Minibinder variants against adenosylcobinamide-phosphate guanylyltransferase

The starting design is a 79-residue, three-helix minibinder that lays its second helix across adenosylcobinamide-phosphate guanylyltransferase from Bacillales.

Target sequence: MQFVTGGAFQGKRQWVKSQIETYTWINGYEDELTFVQPLTSTVVLEGCEHLIRRFVQEEGAEAVFKWQEVVQFYEAWEREDDGRNVIFIGCEIGSGIVPIEAENRLWRDVVGWCYQHTAKKCTIVTTIWSGIAKQLK

Starting design: GDPELEALIAQIAPEMAAGLVKDPKIVMRMAKAESNLIDVLDSDLPKGSPEYLRKLAERAAEVKAVIREFLALVEKLRQ

Co-folded model of the target and the binder:
Amino acid sequence: MQFVTGGAFQGKRQWVKSQIETYTWINGYEDELTFVQPLTSTVVLEGCEHLIRRFVQEEGAEAVFKWQEVVQFYEAWEREDDGRNVIFIGCEIGSGIVPIEAENRLWRDVVGWCYQHTAKKCTIVTTIWSGIAKQLK
Amino acid sequence: GDPELEALIAQIAPEMAAGLVKDPKIVMRMAKAESNLIDVLDSDLPKGSPEYLRKLAERAAEVKAVIREFLALVEKLRQ
Repeated sequence: MQFVTGGAFQGKRQWVKSQIETYTWINGYEDELTFVQPLTSTVVLEGCEHLIRRFVQEEGAEAVFKWQEVVQFYEAWEREDDGRNVIFIGCEIGSGIVPIEAENRLWRDVVGWCYQHTAKKCTIVTTIWSGIAKQLK
Repeated sequence: GDPELEALIAQIAPEMAAGLVKDPKIVMRMAKAESNLIDVLDSDLPKGSPEYLRKLAERAAEVKAVIREFLALVEKLRQ
């Protein structure tokens, strides 16, 4: 699995699309998200921070376990066939000014825990900065 | 293109990379607006069609609004 991070407008989606040809794209920014059986060997989950925010709104801090279940599902799917590949795209939100609102502070902390778990499970971690990809592991 | 949108996006990339504004909520809203705009640009809709042009204008307006909000926060923090 690969985890792709970076800020908004850094070119994350465009870089990921340049690396693959045939894919199933799961857009985590959509209001209705359905995990369908992938029809392709490559699956991309975009908007991890937005999906995690929905889990936080539903479960609070326990959202980390719900996110871990998502990661485990795709890890198992990828492991069933050597030709399979899973890519997570998550926007960097975890640095800077501490949010005043408790809800946003909780969400930031949960995203941090989720991203640490995702990064540990992924064999490749890439950050995108101004259109430039840097592999972190 | 939309020259105003292109100019606003060009201002964003350095400011996002510099990291002066780190409010997670506005950063996520910007990422969502970016994703929604790219979805229209990459769609199967005919590029000159009324539906394509309507969706493009709608998504561009959403991007402009969130970028202006972000840049206003940047300016406030620099003062």

At one end of helix 2, binder P24, V27 and M28 cover a patch around target I93 and W107. Farther along, binder S35, D39 and D42 meet a polar area that includes target R13, K17, N27 and E46. All three helices gather around target F9, a loop residue. The structures and binding outcomes described here come from computation, not measurement.

1. What does I38N do in helix 2 of the binder? Prediction: Computed binding goes up sharply from the start. Asparagine keeps isoleucine's contact with target R13 and adds a hydrogen bond to target Q14. Binder D42 also gains a salt bridge to target R13, although binder M16, M28 and K32 lose some packing. Isoleucine, which branches next to the backbone, may fit awkwardly here. I38N is carried forward.

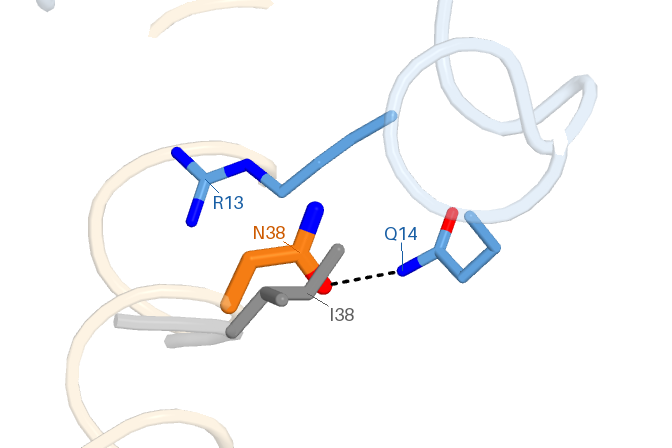
I38N beside target R13 and Q14, with the old side chain in gray, the new one in orange and target residues in blue. These views use one predicted model apiece and draw its polar contacts as dashes; the description keeps to bonds found in a majority of the models.

2. How does M16V fare in helix 1? Prediction: The variant ranks better than the best design so far. Methionine only grazes target G7, Q10 and E92, whereas the compact valine settles against G7. The backbone of binder A13 gains a hydrogen bond to target Q10, and binder M28 meets target E49 and H50, suggesting that the shorter side chain lets the binder sit more snugly. M16V is kept.

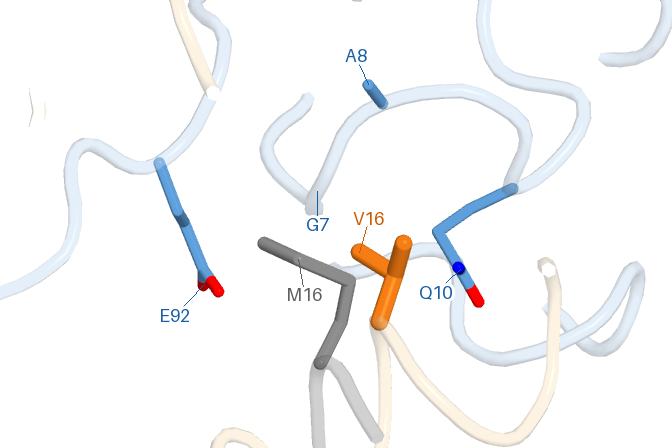
M16V with target G7, A8, Q10 and E92.

3. What happens with A13L, a turn earlier in helix 1? Prediction: Computed binding goes down. The backbone hydrogen bond to target Q10 disappears, and leucine merely brushes target F9, Q10 and S130. The extra bulk probably holds the helix away from the target loop while offering little packing in return. Alanine stays.

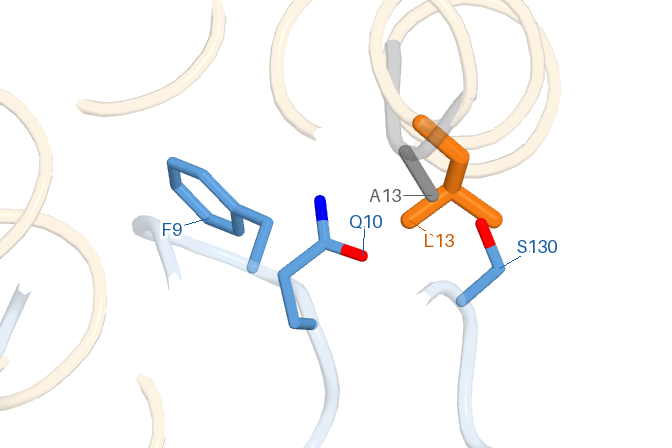
A13L near target F9, Q10 and S130.

4. Does K32R in helix 2 make a difference? Prediction: The ranking is about the same. Lysine's hydrogen bond to the backbone of target Y29 gives way to a salt bridge between arginine and target D31, while binder P24 loses contact with target I93. The gains and losses seem to cancel, and the mutation is not adopted.

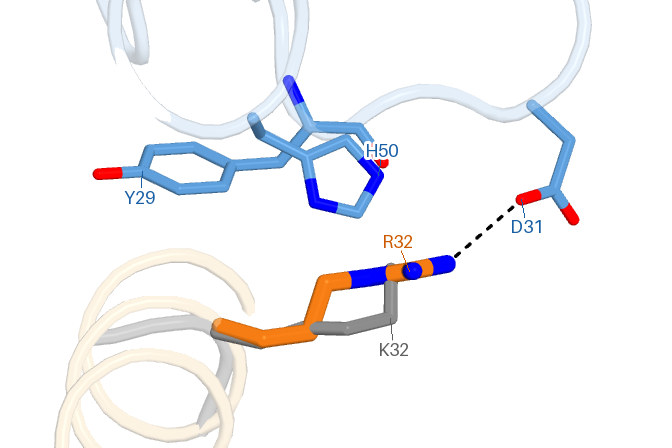
K32R alongside target Y29, D31 and H50.

5. What follows from A13W in helix 1? Prediction: This variant ranks far worse. Tryptophan hydrogen-bonds to the backbone of target F9 and leans on target S130, but the backbone bond to target Q10 is gone. Since leucine loses the same bond, the likely lesson is that this position must stay small for the main chain to approach. Alanine is retained.

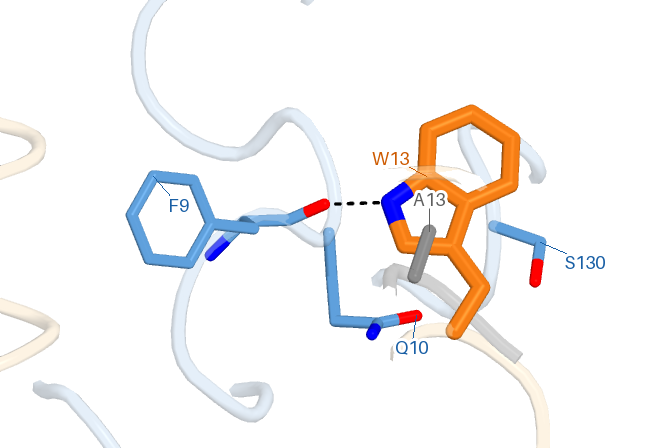
A13W with target F9, Q10 and S130.

6. How does V27H, early in helix 2, compare? Prediction: It is expected to strengthen binding. Histidine rests against target I93, as valine does. Elsewhere, binder S35 gains a hydrogen bond to target E46, binder K32 trades its bond to the backbone of target Y29 for packing on that residue, and binder K25 comes close to the similarly charged target R53. The ring may shift the helix favorably, but its own contacts do not explain the gain. V27H joins the design.

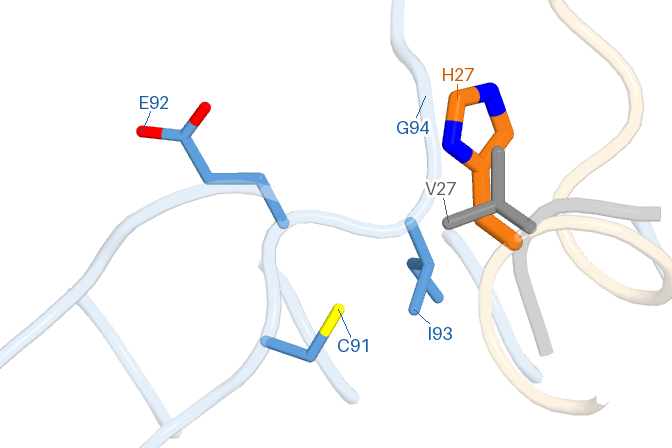
V27H beside target C91, E92, I93 and G94.

7. What is the effect of I12A in helix 1? Prediction: Computed binding rises. Isoleucine presses against target F9, which alanine scarcely reaches, and binder M30 also loses contact with target A8. These losses do not account for the result, though relief of crowding around target F9 is one possibility. The variant becomes the best design so far.

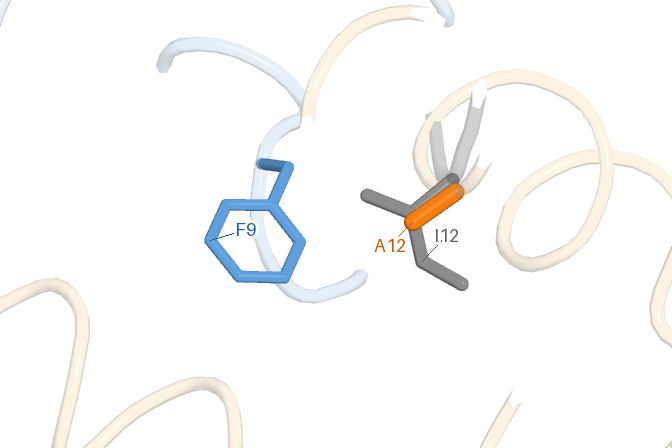
I12A next to target F9.

8. Where does E34D, midway along helix 2, rank? Prediction: It ranks worse. Both acids lie against target F9, but only glutamate hydrogen-bonds to its backbone. Aspartate is one carbon shorter and presumably cannot reach. Binder V16 gains contact with target A8, while binder A31 parts from target Y29. Glutamate remains.

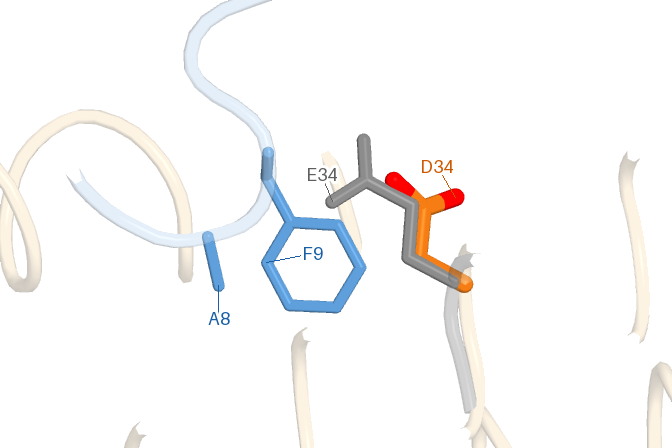
E34D with target A8 and F9.

9. What does the charge reversal K22E do in the loop before helix 2? Prediction: Computed binding is essentially unchanged. Lysine lies along target S95 and V98, and glutamate along target G96 and V98. Neither forms a salt bridge, so the sign of the charge appears to matter little beside this uncharged stretch. The design keeps lysine.

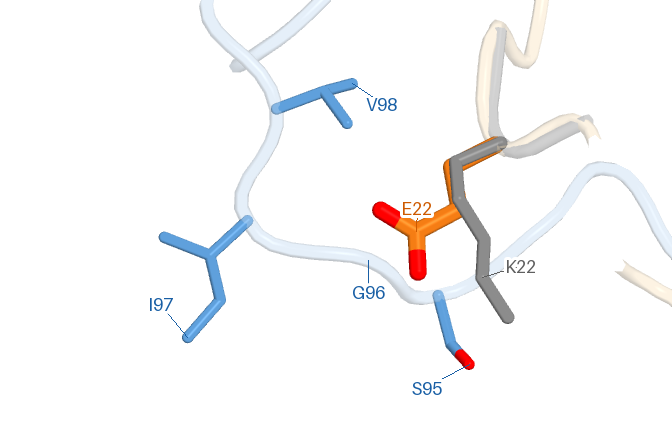
K22E near target S95, G96, I97 and V98.

10. How does the design respond to A17Y in helix 1? Prediction: The mutation is expected to impair binding. Alanine both touches target W129 and makes a backbone hydrogen bond to it, whereas tyrosine keeps only the packing. As at binder position 13, a large side chain may push the main chain out of bonding range. The mutation is dropped.

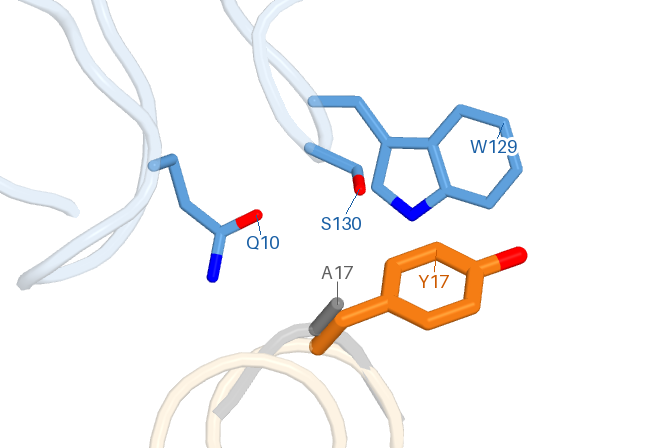
A17Y beside target Q10, W129 and S130.

11. What comes of P24N at the start of helix 2? Prediction: Computed binding falls steeply. Proline nestles among target I93, I100 and W107. Asparagine hydrogen-bonds to the backbone of target I93 and G94 and touches target I93, W107 and R108, but no longer I100. Binder K22 also loses target V98, and binder M28 loses target E49. The new polar bonds apparently cannot replace a rigid, nonpolar ring that suits both a hydrophobic patch and the first turn of a helix. Proline stays.

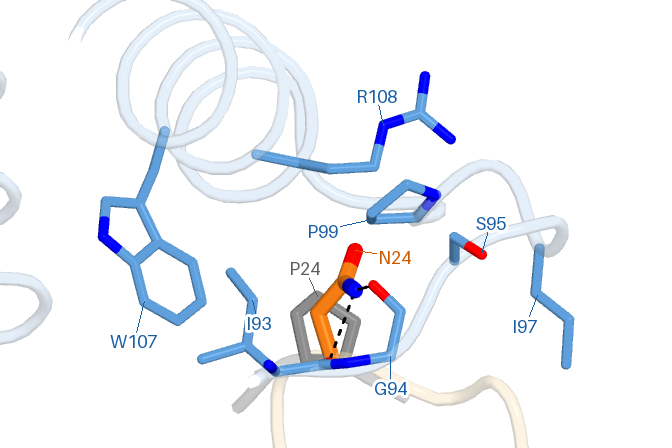
P24N among target residues including I93, G94, W107 and R108.

12. What about S35R in helix 2? Prediction: The variant ranks far below the best design so far. Serine hydrogen-bonds to target R13, N27 and E46 while touching target Y29. Arginine instead forms salt bridges with target E46 and E49 and a hydrogen bond to Y29. Farther off, binder A17 loses its backbone bond to target W129, and binder K22 and P24 lose target V98 and I100, respectively. Making room for the long side chain probably displaces the binder despite the matching charges. Serine is kept.

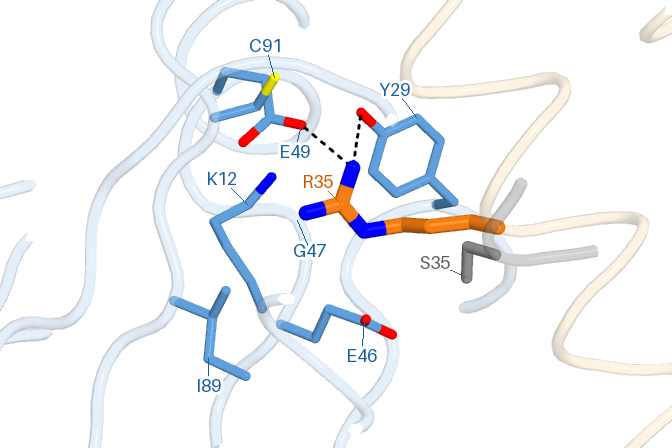
S35R among target residues including Y29, E46 and E49.

13. How does N38L fare in helix 2? Prediction: Computed binding holds about level. In the best design so far, asparagine touches target R13 but no longer shows a hydrogen bond to target Q14, and leucine lies against both. The earlier gain from I38N may therefore owe more to removing isoleucine's shape than to adding polarity, since asparagine and leucine both branch farther from the backbone. Asparagine remains.

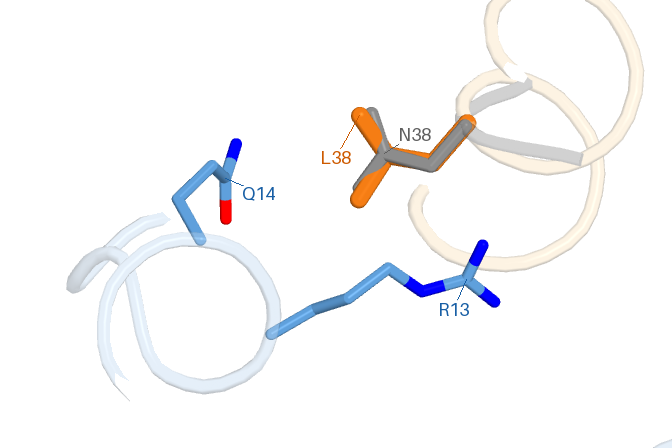
N38L with target R13 and Q14.

14. What does S35L do in the same helix? Prediction: It is expected to weaken binding. Leucine contacts target N27, Y29 and E46 but cannot make serine's hydrogen bonds. Binder N38 gains a backbone bond to target R13, and binder K25 is no longer close to target R53, yet binder A17 loses its bond to target W129 and binder A31 its contact with target Y29. Together with S35R, this points to a site suited to a small polar residue. The variant is set aside.

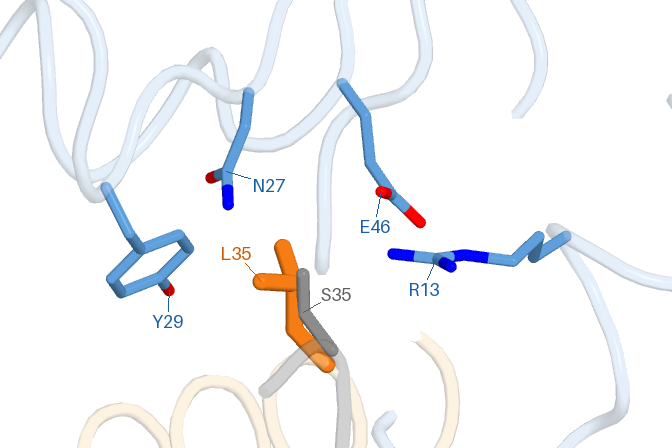
S35L beside target R13, N27, Y29 and E46.

15. What happens with V63F in helix 3? Prediction: Computed binding drops a long way. Valine and phenylalanine both sit against target F9, and binder V16 now touches it too. No lost contact explains the drop, but another aromatic ring may overcrowd the space around target F9 or strain the binder's helical bundle. Valine is retained.

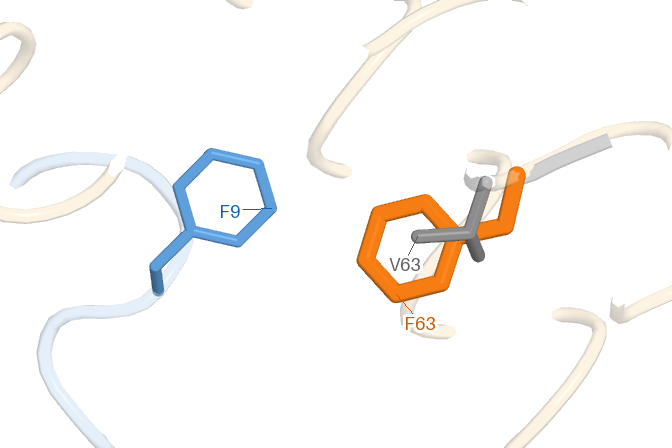
V63F next to target F9.

16. How does K32L in helix 2 compare? Prediction: It ranks worse. Leucine preserves lysine's packing against target Y29, and the like-charge pairing of binder K25 with target R53 disappears. However, hydrogen bonds from binder S35 to target N27 and from the backbone of binder A17 to target W129 are lost. Given that arginine is tolerated, a long, positive side chain may be preferable near target D31. Lysine stays.

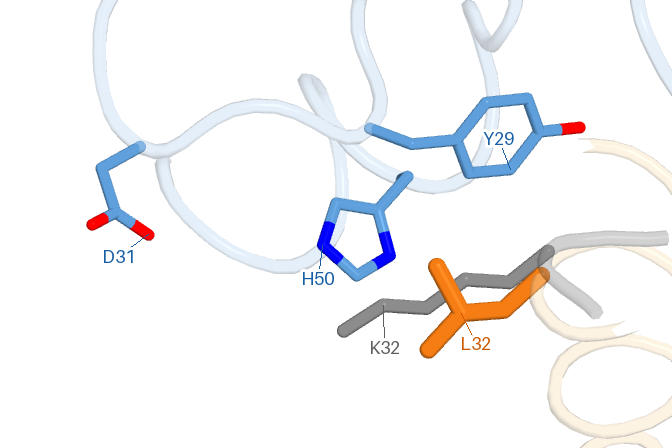
K32L alongside target Y29, D31 and H50.

17. What is the effect of M30L in helix 2? Prediction: The ranking hardly moves. Leucine takes over methionine's contact with target F9, suggesting that either medium-sized hydrophobic side chain can line this side of the ring. The mutation is not carried forward.

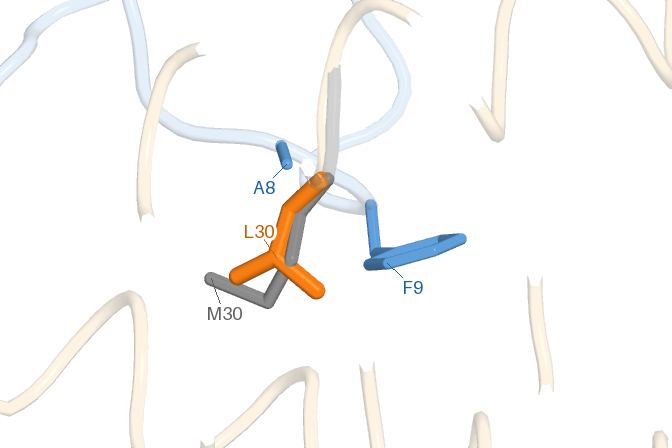
M30L with target A8 and F9.

The best design overall is I12A+M16V+V27H+I38N. It ranks far better than the start, and its interface is predicted with confidence.

Final design: GDPELEALIAQAAPEVAAGLVKDPKIHMRMAKAESNLNDVLDSDLPKGSPEYLRKLAERAAEVKAVIREFLALVEKLRQ

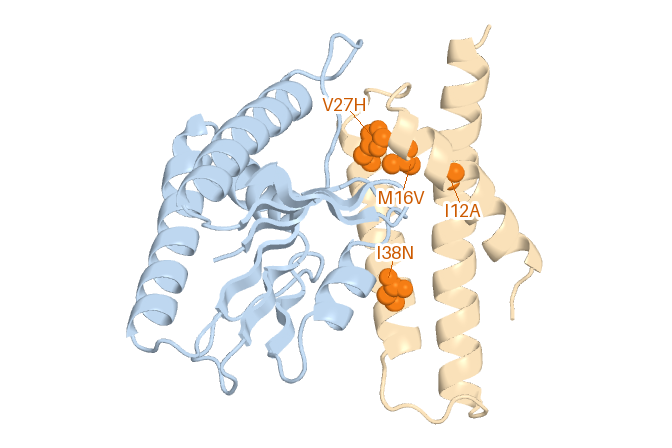
The whole final complex, with the target in pale blue, the binder in pale orange and side chains that differ from the start as orange spheres.

Against this target, the predictions favor an interface carried by binder helix 2. At one end they favor proline at position 24 against target I93, I100 and W107, with histidine preferred over valine at 27. In the middle, glutamate at 34 reaches the backbone of target F9, and serine at 35 fits among target R13, N27 and E46. Binder M28 adds packing, and binder D39 and D42 pair with the basic patch of target R13 and K17, though no variant tests these positions.

Around the target loop from G7 to Q10 and at target W129, the predictions favor compact binder residues: alanine at 12, 13 and 17, and valine at 16 and 63. There is latitude for lysine or glutamate at 22, methionine or leucine at 30, lysine or arginine at 32, and asparagine or leucine at 38. The changes they disfavor are bulk at 13, 17, 35 or 63, asparagine at 24, leucine at 32, a shorter acid at 34 and isoleucine at 38. A new hydrogen bond or salt bridge does not by itself raise computed binding, particularly when it costs existing backbone bonds or close packing.